# Side-chain substitutions in a minibinder against a Micromonospora FkbM domain protein

The target was a methyltransferase FkbM domain-containing protein from Micromonospora.

Target sequence: MVTELRPFTLDDRLTVWAPYEAEARWQYDEIFSHRCYDGVQIEPDGIVIDVGANIGLFTLFLKRKFPDARVRAFEPMPQLAQALRRNIEEQQLDAVSVNQRALGTRQERAVFEYYPLAPGNSTRYPADKELQIAVLSHEAPEEFIRSHYRAEPVAVQVDRLSDHLAPDEHVGLVKIDVEGAELDVLHGIDHHHWGLIDQFLLEVQDLDGRLAAVTALLEAHDFTVAVEPSPLIPPEIRTFLVAAVRQAP

Starting binder sequence: NLEELLIILFSRLFYYIRLRIILRRLEEKGGNSERGKRLKKNAKKMKKSYEDFIEEVLEEFVEEEE

Here is the predicted structure of the unmutated complex.
Amino acid sequence: MVTELRPFTLDDRLTVWAPYEAEARWQYDEIFSHRCYDGVQIEPDGIVIDVGANIGLFTLFLKRKFPDARVRAFEPMPQLAQALRRNIEEQQLDAVSVNQRALGTRQERAVFEYYPLAPGNSTRYPADKELQIAVLSHEAPEEFIRSHYRAEPVAVQVDRLSDHLAPDEHVGLVKIDVEGAELDVLHGIDHHHWGLIDQFLLEVQDLDGRLAAVTALLEAHDFTVAVEPSPLIPPEIRTFLVAAVRQAP
Amino acid sequence: NLEELLIILFSRLFYYIRLRIILRRLEEKGGNSERGKRLKKNAKKMKKSYEDFIEEVLEEFVEEEE
Repeated sequence: MVTELRPFTLDDRLTVWAPYEAEARWQYDEIFSHRCYDGVQIEPDGIVIDVGANIGLFTLFLKRKFPDARVRAFEPMPQLAQALRRNIEEQQLDAVSVNQRALGTRQERAVFEYYPLAPGNSTRYPADKELQIAVLSHEAPEEFIRSHYRAEPVAVQVDRLSDHLAPDEHVGLVKIDVEGAELDVLHGIDHHHWGLIDQFLLEVQDLDGRLAAVTALLEAHDFTVAVEPSPLIPPEIRTFLVAAVRQAP
Repeated sequence: NLEELLIILFSRLFYYIRLRIILRRLEEKGGNSERGKRLKKNAKKMKKSYEDFIEEVLEEFVEEEE
């Protein structure tokens, strides 16, 4: 099933293209109303990698705060990548590239599950959705909740982040929001590139010890890590915002 | 049309359920810090916005059936 992109007015000055308004409005509220990323600091013309860019609301936030930032956005789902390109064009954002790729441990073709009624939940690891289904089913019939997780398989190209970086390229920020593949993305970074990245921002669902694994990996590469629960997700779903800043030598 | 309206309504109800759970947990614990107070205020505002939208859609649906 393919859902046509439509324009939705999210505030007096912002209209975006998206497959569904409710998800776009949720992301808008998360970024612009709750202001969960207001503390982000980069060099004014820094390179930013936006992994799991969705329809581009984080990139828009970033470019409004840092107009000279150079953004490389990665979004593997065709409909979301199409919306992302449209929104970059309509918002006249310069120095933004769109890469219709997922990032992971190795170059490969993989099957991701696309959720037409919740496109931003699309994932390589559909079993991860069982926890939020269980949590939400305490408040509504399970059948209703599961109807939003009806999936369509999509073949996706997976690359390594280092494949998209010049050998000595300095990166101000890597933002990772990929619905369960966060460790895969981190494992796609070559050792020499680790030293060239200043900051990470991740959203991590703590399944199978993933939060501890992400934290340990970042600390092993000399980052100071801060963790807090994701503000607009029930705590039982165990989702966390992880901020990592490189320690001074 | 009616099918589109129902899809939109169901999508909004899905996120509304998340907001109800969040607010219940903040009322039970964790809502007294400055971060918790800000989150509760924002979540209540979002919940009200979803309630208003759902009510507006339902009113349009009822008017078309009359």

All structures here were computed rather than measured, so read every binding outcome as a prediction too.

## Trial 1: Arg25Ile + Leu39Phe + Tyr50Phe

On binder helix 1, Arg25 lay against target Pro235 and formed a salt bridge with Glu236. On helix 2, Leu39 touched target His34 and Pro231, while Tyr50 grazed target Ala22 and Trp26. If these substitutions went ahead, the prediction was that the starting design would remain the better binder.

The variant could not be placed reliably. Losing the salt bridge may have mattered, but the three changes could not be separated.

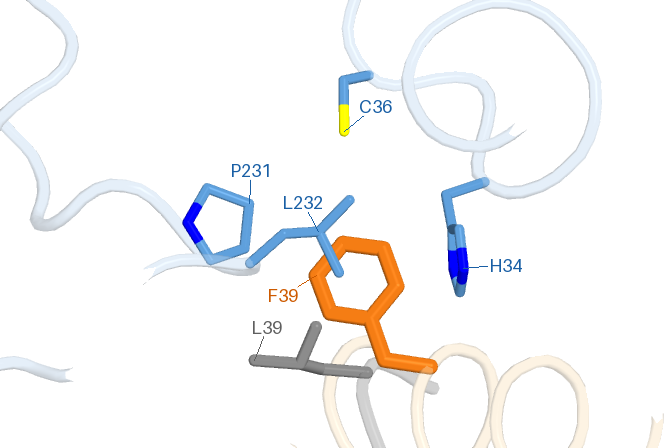
Leu39Phe near target His34, Cys36, Pro231 and Leu232, with the old side chain gray, the new one orange and target residues blue. Each close-up shows one of several predicted models, with close polar atoms joined by dashes; the text counts only contacts that most of the models share.

## Trial 2: Ser11Leu + Arg25Lys + Arg35His

Binder Ser11 brushed target Ala22 and His148, Arg25 paired with target Glu236, and Arg35 engaged target Glu228 and the Pro229 backbone. No clear change in binding was predicted due to these substitutions, so the starting design stayed.

Leu11 reached target Tyr20 and Leu117, Lys25 preserved the salt bridge, and His35 had no lasting partner. Lysine apparently could supply the positive charge at position 25, while the Arg35 contacts were either dispensable or compensated for.

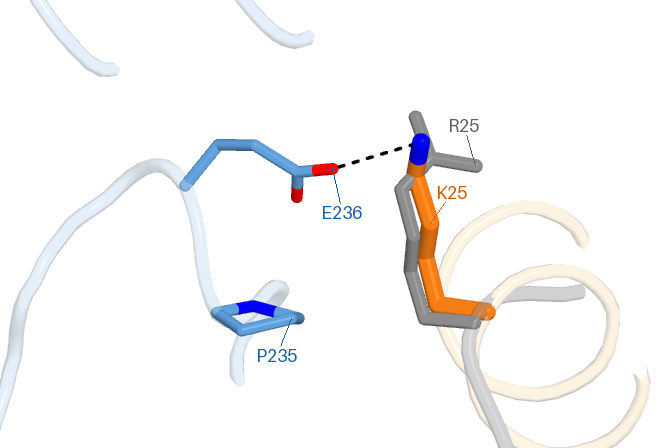
Arg25Lys beside target Pro235 and Glu236.

## Trial 3: Ile21Leu + Leu39Ile

Binder Ile21, on helix 1, sat among target Val135, Leu136, Glu139 and Pro234, and Leu39 met target His34 and Pro231. Following these substitutions, the complex showed improved predicted binding, and the variant became the best design so far.

Leu21 retained only target Glu139 and Pro234, and Ile39 only Pro231. However, binder Tyr50 gained contact with target Ala22 and a hydrogen bond to the Trp26 backbone, and binder Phe53 met target Arg25. The altered branching may have let helix 2 settle more favorably.

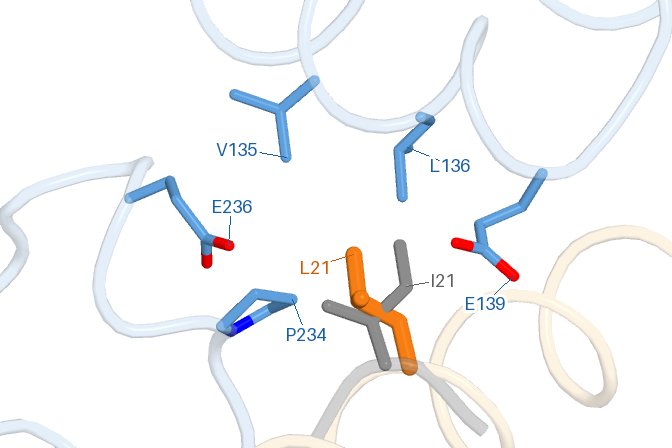
Ile21Leu among target Val135, Leu136, Glu139 and Pro234.

## Trial 4: Ile8Asp

Binder Ile8, early in helix 1, had no consistent contact with the target. With aspartate there, predicted binding stayed put, and the substitution was not kept.

Asp8 did form a salt bridge with target Arg6. Such a pair at the edge of an interface may barely repay the cost of drawing both charges away from water.

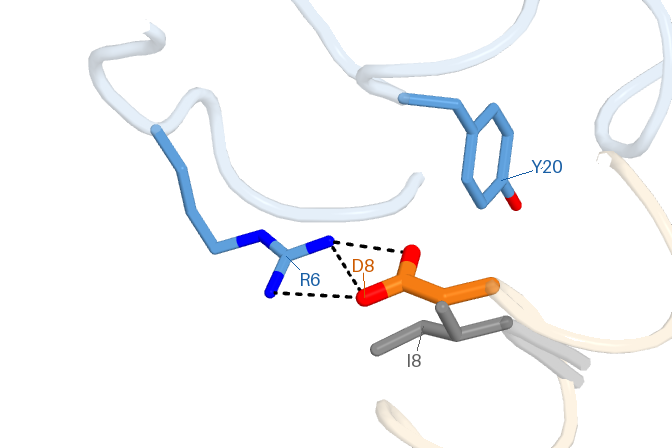
Ile8Asp near target Arg6 and Tyr20.

## Trial 5: Phe14Leu + Leu21His

Binder Phe14 nestled among target Leu136, Phe144, Ile145, His148 and Tyr149, while Leu21 touched target Glu139 and Pro234. The computed verdict was much weaker binding than for the best design so far.

No dependable binding arrangement emerged. Leucine may have underfilled the site around position 14, or the polar histidine ring may have suited position 21 poorly.

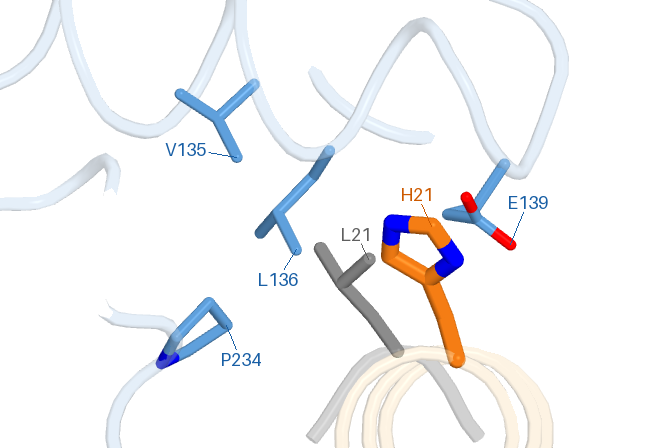
Leu21His, superimposed on the earlier design's pose, with target Val135, Leu136, Glu139 and Pro234.

## Trial 6: Phe14Met + Arg18Tyr + Leu21Tyr

Along one face of binder helix 1, Phe14 occupied the patch around target Ile145, Arg18 leaned on target Trp26 and Leu136, and Leu21 met target Glu139 and Pro234. Swapped into the best design so far, the new residues severely impaired predicted binding and were dropped.

The model was too uncertain to show contacts. Two rigid tyrosine rings might have crowded this face, though no single substitution could be blamed.

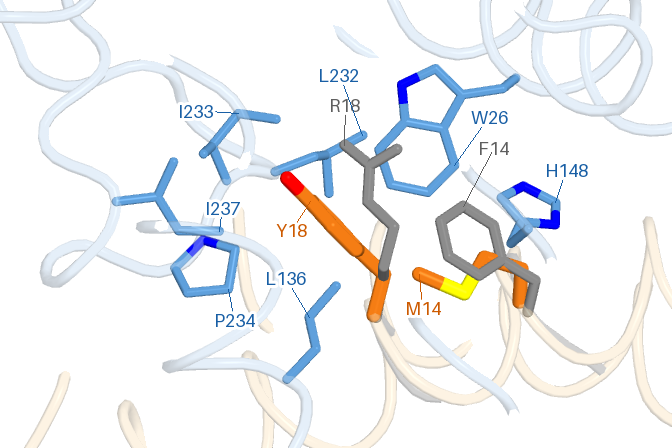
Arg18Tyr and Phe14Met near target Trp26, Leu136, His148 and Pro234.

## Trial 7: Tyr15Thr + Leu19Met

Binder Tyr15 contacted target Ala22 and Trp26 and hydrogen-bonded to Glu23, and binder Leu19 also rested on that tryptophan. If this pair went in, the best design so far was expected to remain the better binder by a wide margin.

The variant found no convincing position on the target. Threonine is short and branches near the backbone, so it could have both uncovered target Trp26 and weakened the helix. A contribution from Met19 could not be excluded.

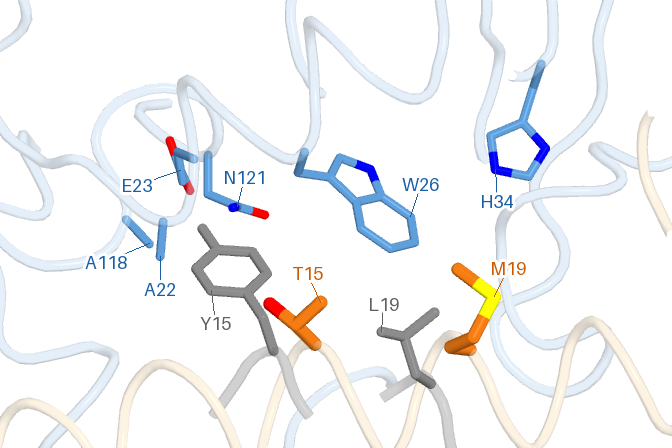
Tyr15Thr and Leu19Met near target Ala22, Glu23 and Trp26.

## Trial 8: Asn42Tyr

Binder Asn42, on helix 2, hydrogen-bonded to the backbone of target Ser33 and touched His34. Due to this substitution alone, the modeled interaction was badly undermined, and asparagine stayed.

There were no trustworthy new contacts to inspect. Plausibly, the large ring did not fit where helix 2 passed close to the target.

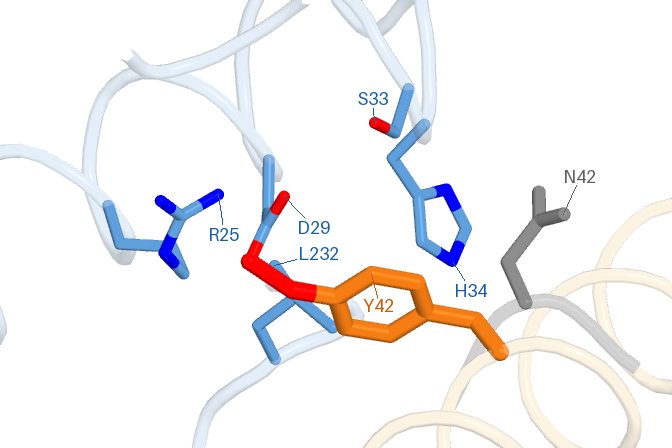
Asn42Tyr near target Asp29, Ser33, His34 and Leu232.

## Trial 9: Leu13Phe + Ile22Arg + Ala43Gly

Binder Ile22 lay along target Leu232, Ile233 and Pro234, whereas Leu13 and Ala43 only skimmed target Phe144 and His34, respectively. Following the substitutions, computed binding was greatly impaired, and none was retained.

The binder's placement was uncertain. Arginine probably suited that hydrophobic loop poorly, and glycine may also have loosened helix 2.

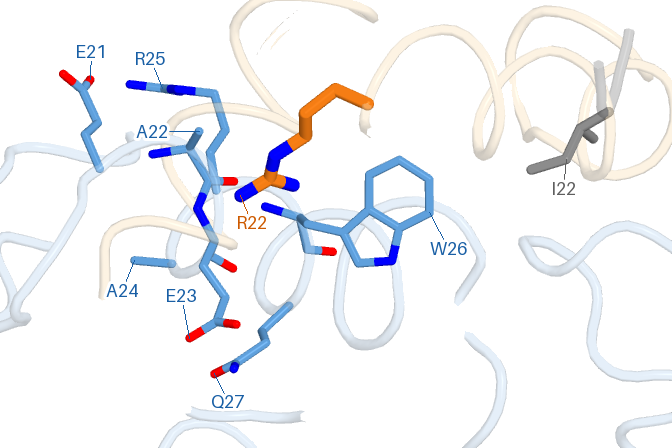
Ile22Arg, superimposed on the earlier design's pose, with target residues Glu21 through Gln27.

## Trial 10: Arg25Gln + Ala43Gly

Binder Arg25 touched target Pro235 and paired with Glu236, while Ala43 scarcely reached target His34. With this pair of substitutions, predicted binding went down sharply, and both were discarded.

Again the complex could not be modeled with confidence. Like the isoleucine in trial 1, glutamine removed the charge facing target Glu236. The helix-weakening glycine, shared with trial 9, was an equally reasonable suspect.

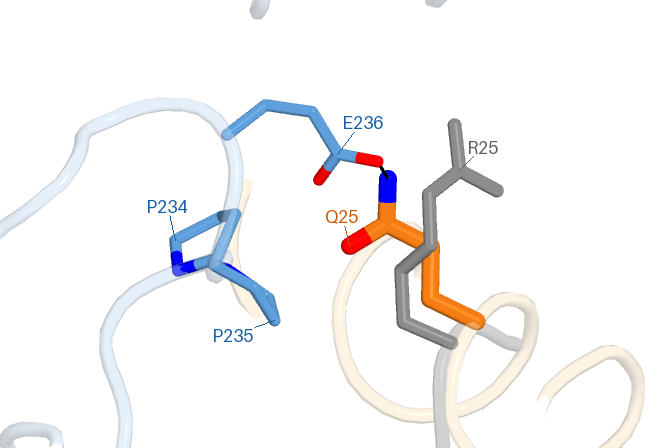
Arg25Gln beside target Pro234, Pro235 and Glu236.

## Trial 11: Ile22Leu

Binder Ile22 covered the target loop at Leu232, Ile233 and Pro234. The prediction for leucine was improved binding, making this the best design so far.

Leu22 kept target Leu232 and Pro234 but released Ile233. Binder Ile39 now touched target His34, Asn42 hydrogen-bonded to that histidine, and Phe14 lost target Ile145. A subtle repositioning may have helped, but the contacts did not clearly explain the gain.

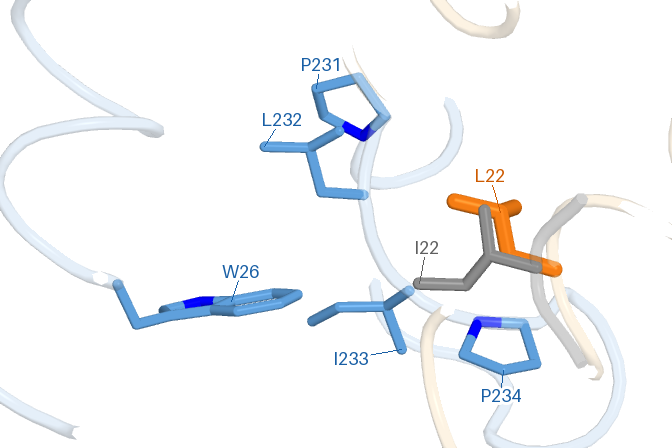
Ile22Leu near target Trp26, Leu232, Ile233 and Pro234.

## Trial 12: Leu21Phe

Binder Leu21 sat against target Glu139 and Pro234. Swapped into the best design so far, phenylalanine strongly impaired predicted binding, so leucine remained.

Phe21 added contacts with target Val135 and Glu236, but binder Arg25 lost target Pro235, and binder Phe53 lost target Arg25. The ring may have acted as a wedge, touching more locally while disturbing the wider fit. That would also agree with the earlier histidine and tyrosine variants.

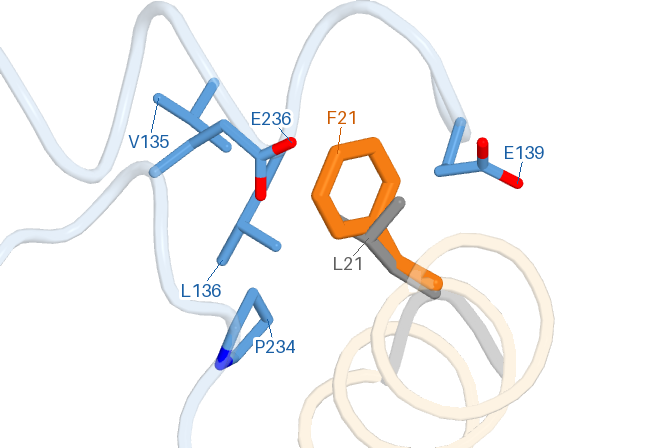
Leu21Phe among target Val135, Glu139, Pro234 and Glu236.

## Trial 13: Arg12Trp + Tyr15Leu + Ile39Thr

Binder Arg12 formed a salt bridge with target Glu21, Tyr15 engaged target Ala22, Glu23 and Trp26, and Ile39 touched target His34 and Pro231. If all three changed, the best design so far was predicted to be outperformed, so they were carried forward.

Trp12 spread over target Glu21, Ala22 and Arg25. Leu15 kept target Ala22 and Trp26, Thr39 kept target Pro231, and Phe14 regained target Ile145. Broad nonpolar packing may have outweighed the lost salt bridge and tyrosine hydrogen bond, though the credit belonged to the group.

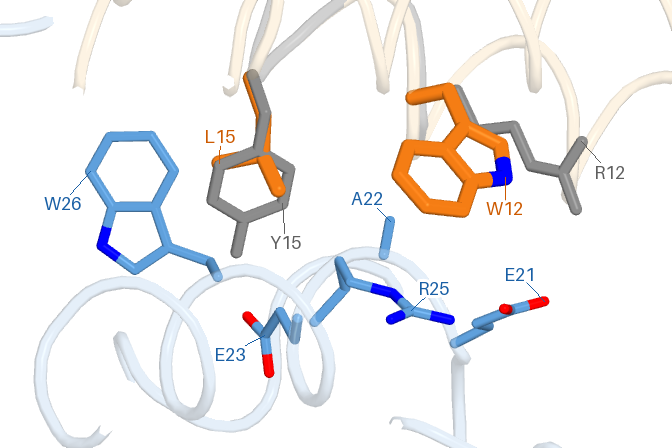
Tyr15Leu and Arg12Trp near target Glu21, Ala22, Glu23, Arg25 and Trp26.

## Trial 14: Arg18Val + Arg35Ile

Binder Arg18 contacted target Trp26, Leu136, Pro234 and Ile237, and Arg35 paired with target Glu228. The substitutions left the predicted interaction essentially undisturbed and were not adopted.

Val18 held the same partners except Ile237, while Ile35 made no persistent contact. Arg18 therefore seemed to work mainly through its hydrocarbon stem, and the bridge to target Glu228 again looked optional.

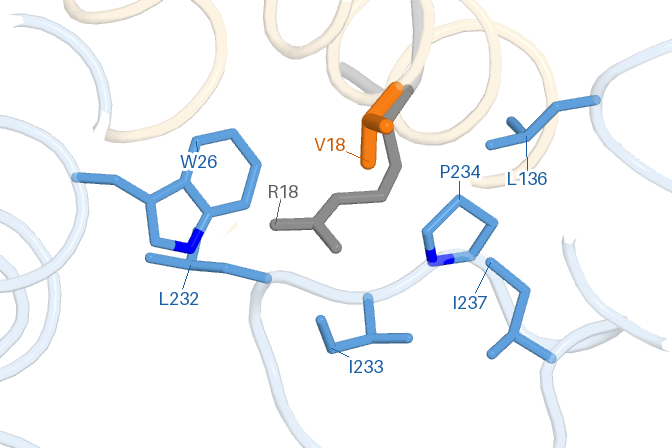
Arg18Val among target Trp26, Leu136, Pro234 and Ile237.

## Trial 15: Leu22Ile

Binder Leu22, touching target Leu232 and Pro234, was returned to isoleucine. Following this reversal, the complex showed about the same computed binding, and leucine stayed.

Ile22 added target Trp26 and Ile233, while binder Phe14 traded target Leu136 for Phe144. The advantage of leucine in trial 11 may have depended on residues that had since changed.

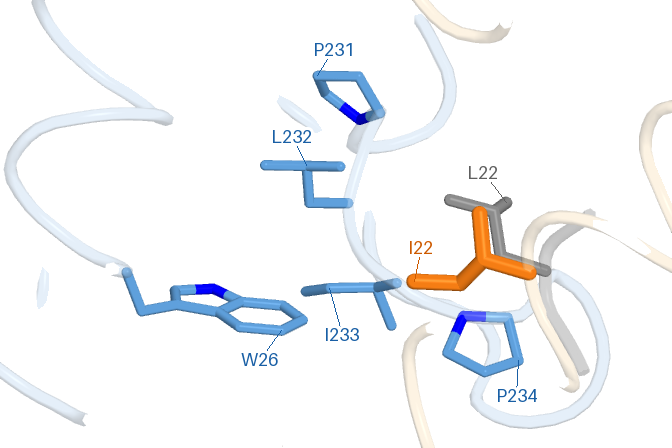
Leu22Ile near target Trp26, Leu232, Ile233 and Pro234.

## Trial 16: Ile7Asn + Phe10Trp + Arg24His

Binder Ile7 touched target Met1 and Tyr20, Phe10 met target Phe144 and made a backbone hydrogen bond to His148, and Arg24 paired with target Glu139. With these substitutions, expected binding held roughly level, and the best design so far was retained.

Asn7 contacted target Tyr20 and Leu117. Trp10 lay against target Phe144 and His148 and hydrogen-bonded to Ser147, while His24 lost the salt bridge. Gains and losses may have canceled.

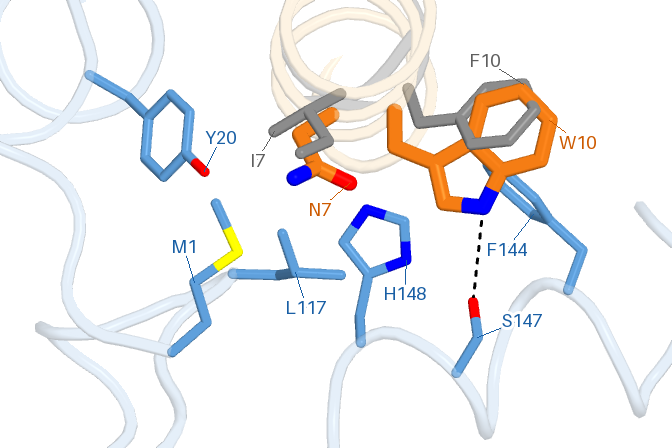
Phe10Trp and Ile7Asn near target Met1, Tyr20, Leu117, Phe144, Ser147 and His148.

## Trial 17: Phe10Met + Phe14Met

Binder Phe10 rested on target Phe144, and Phe14 on target Leu136, Ile145, His148 and Tyr149. The computed verdict on two methionines was stronger binding, and this became the best design so far.

Met10 touched target Phe144 and His148, keeping its backbone hydrogen bond, while Met14 retained only Ile145 and His148. Binder Arg35 regained its hydrogen bond to the target Pro229 backbone. Flexible side chains may have followed this surface with less strain. Phe14Met had also appeared in trial 6, which shifted suspicion there toward the tyrosines.

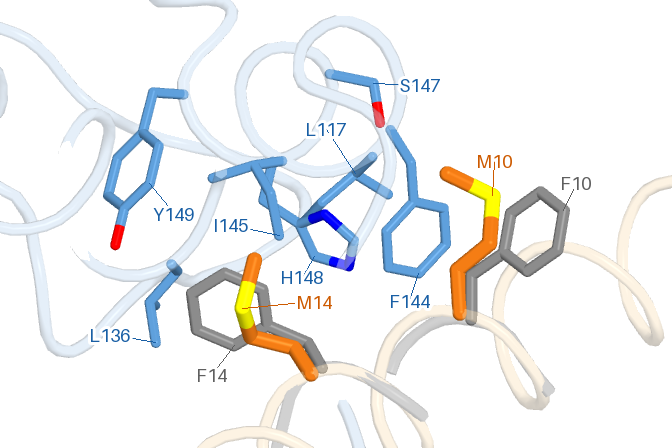
Phe14Met and Phe10Met near target Leu136, Phe144, Ile145, His148 and Tyr149.

## Trial 18: Asn42Leu

Binder Asn42 touched and hydrogen-bonded to target His34. Swapped into the best design so far, leucine did not appreciably alter predicted binding and was not kept.

Leu42 contacted target Asp29, Ser33, His34 and Leu232, and binder Thr39 took up a hydrogen bond to that histidine. Binder Trp12 and Tyr50 both lost target Arg25. This suggested that tyrosine's problem in trial 8 was size or shape more than the loss of the amide.

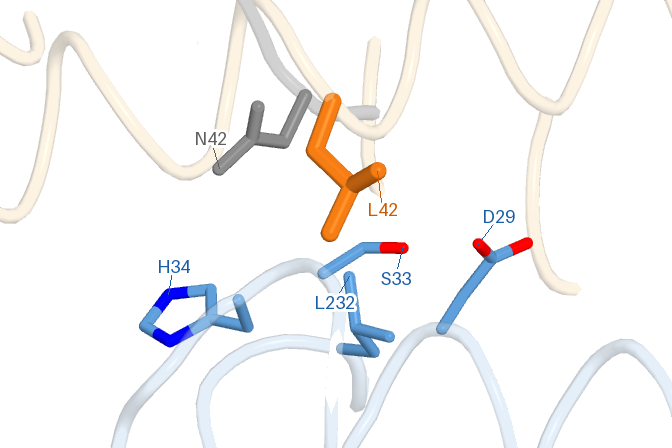
Asn42Leu beside target Asp29, Ser33, His34 and Leu232.

## The final design and what the predictions favor

The overall best came from trial 17 and was predicted to bind far better than the start, with a confidently modeled interface. Its net changes were Phe10Met + Arg12Trp + Phe14Met + Tyr15Leu + Ile21Leu + Ile22Leu + Leu39Thr.

Final binder sequence: NLEELLIILMSWLMLYIRLRLLLRRLEEKGGNSERGKRTKKNAKKMKKSYEDFIEEVLEEFVEEEE

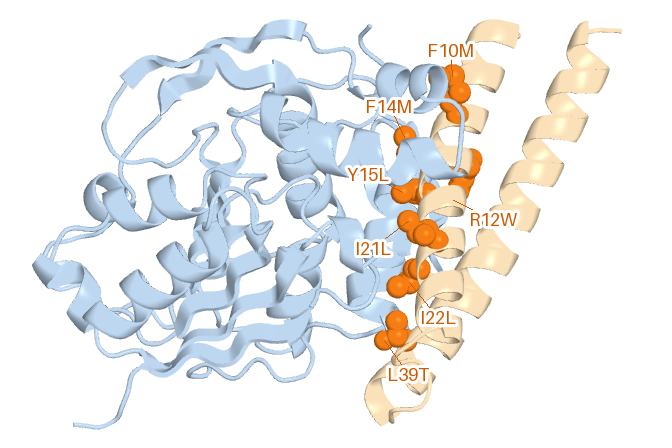
The final complex, with the target pale blue, the binder pale orange and side chains that differ from the start as orange spheres.

The predictions favor a largely nonpolar face on binder helix 1. Methionines at 10 and 14 suit the target's Phe144, Ile145 and His148 patch. Binder Trp12, Leu15 and Leu19 cover the target helix from Glu21 to Trp26, and leucines at 21 and 22 fit around target Pro234. Most of these preferences came from grouped substitutions, so they are safest copied together.

Around that core, the models favor hydrocarbon packing at binder position 18, probably a positive charge at 25 facing target Glu236, and a medium-sized residue at 42. Binder Met46 and Tyr50 add contact with target Trp26 from helix 2, while salt bridges from positions 8, 24 and 35 appear optional.

The clearest things to avoid are aromatic rings at binder positions 21 and 42. With less certainty, the predictions also disfavor threonine at 15, tyrosine at 18, arginine at 22 and glycine at 43.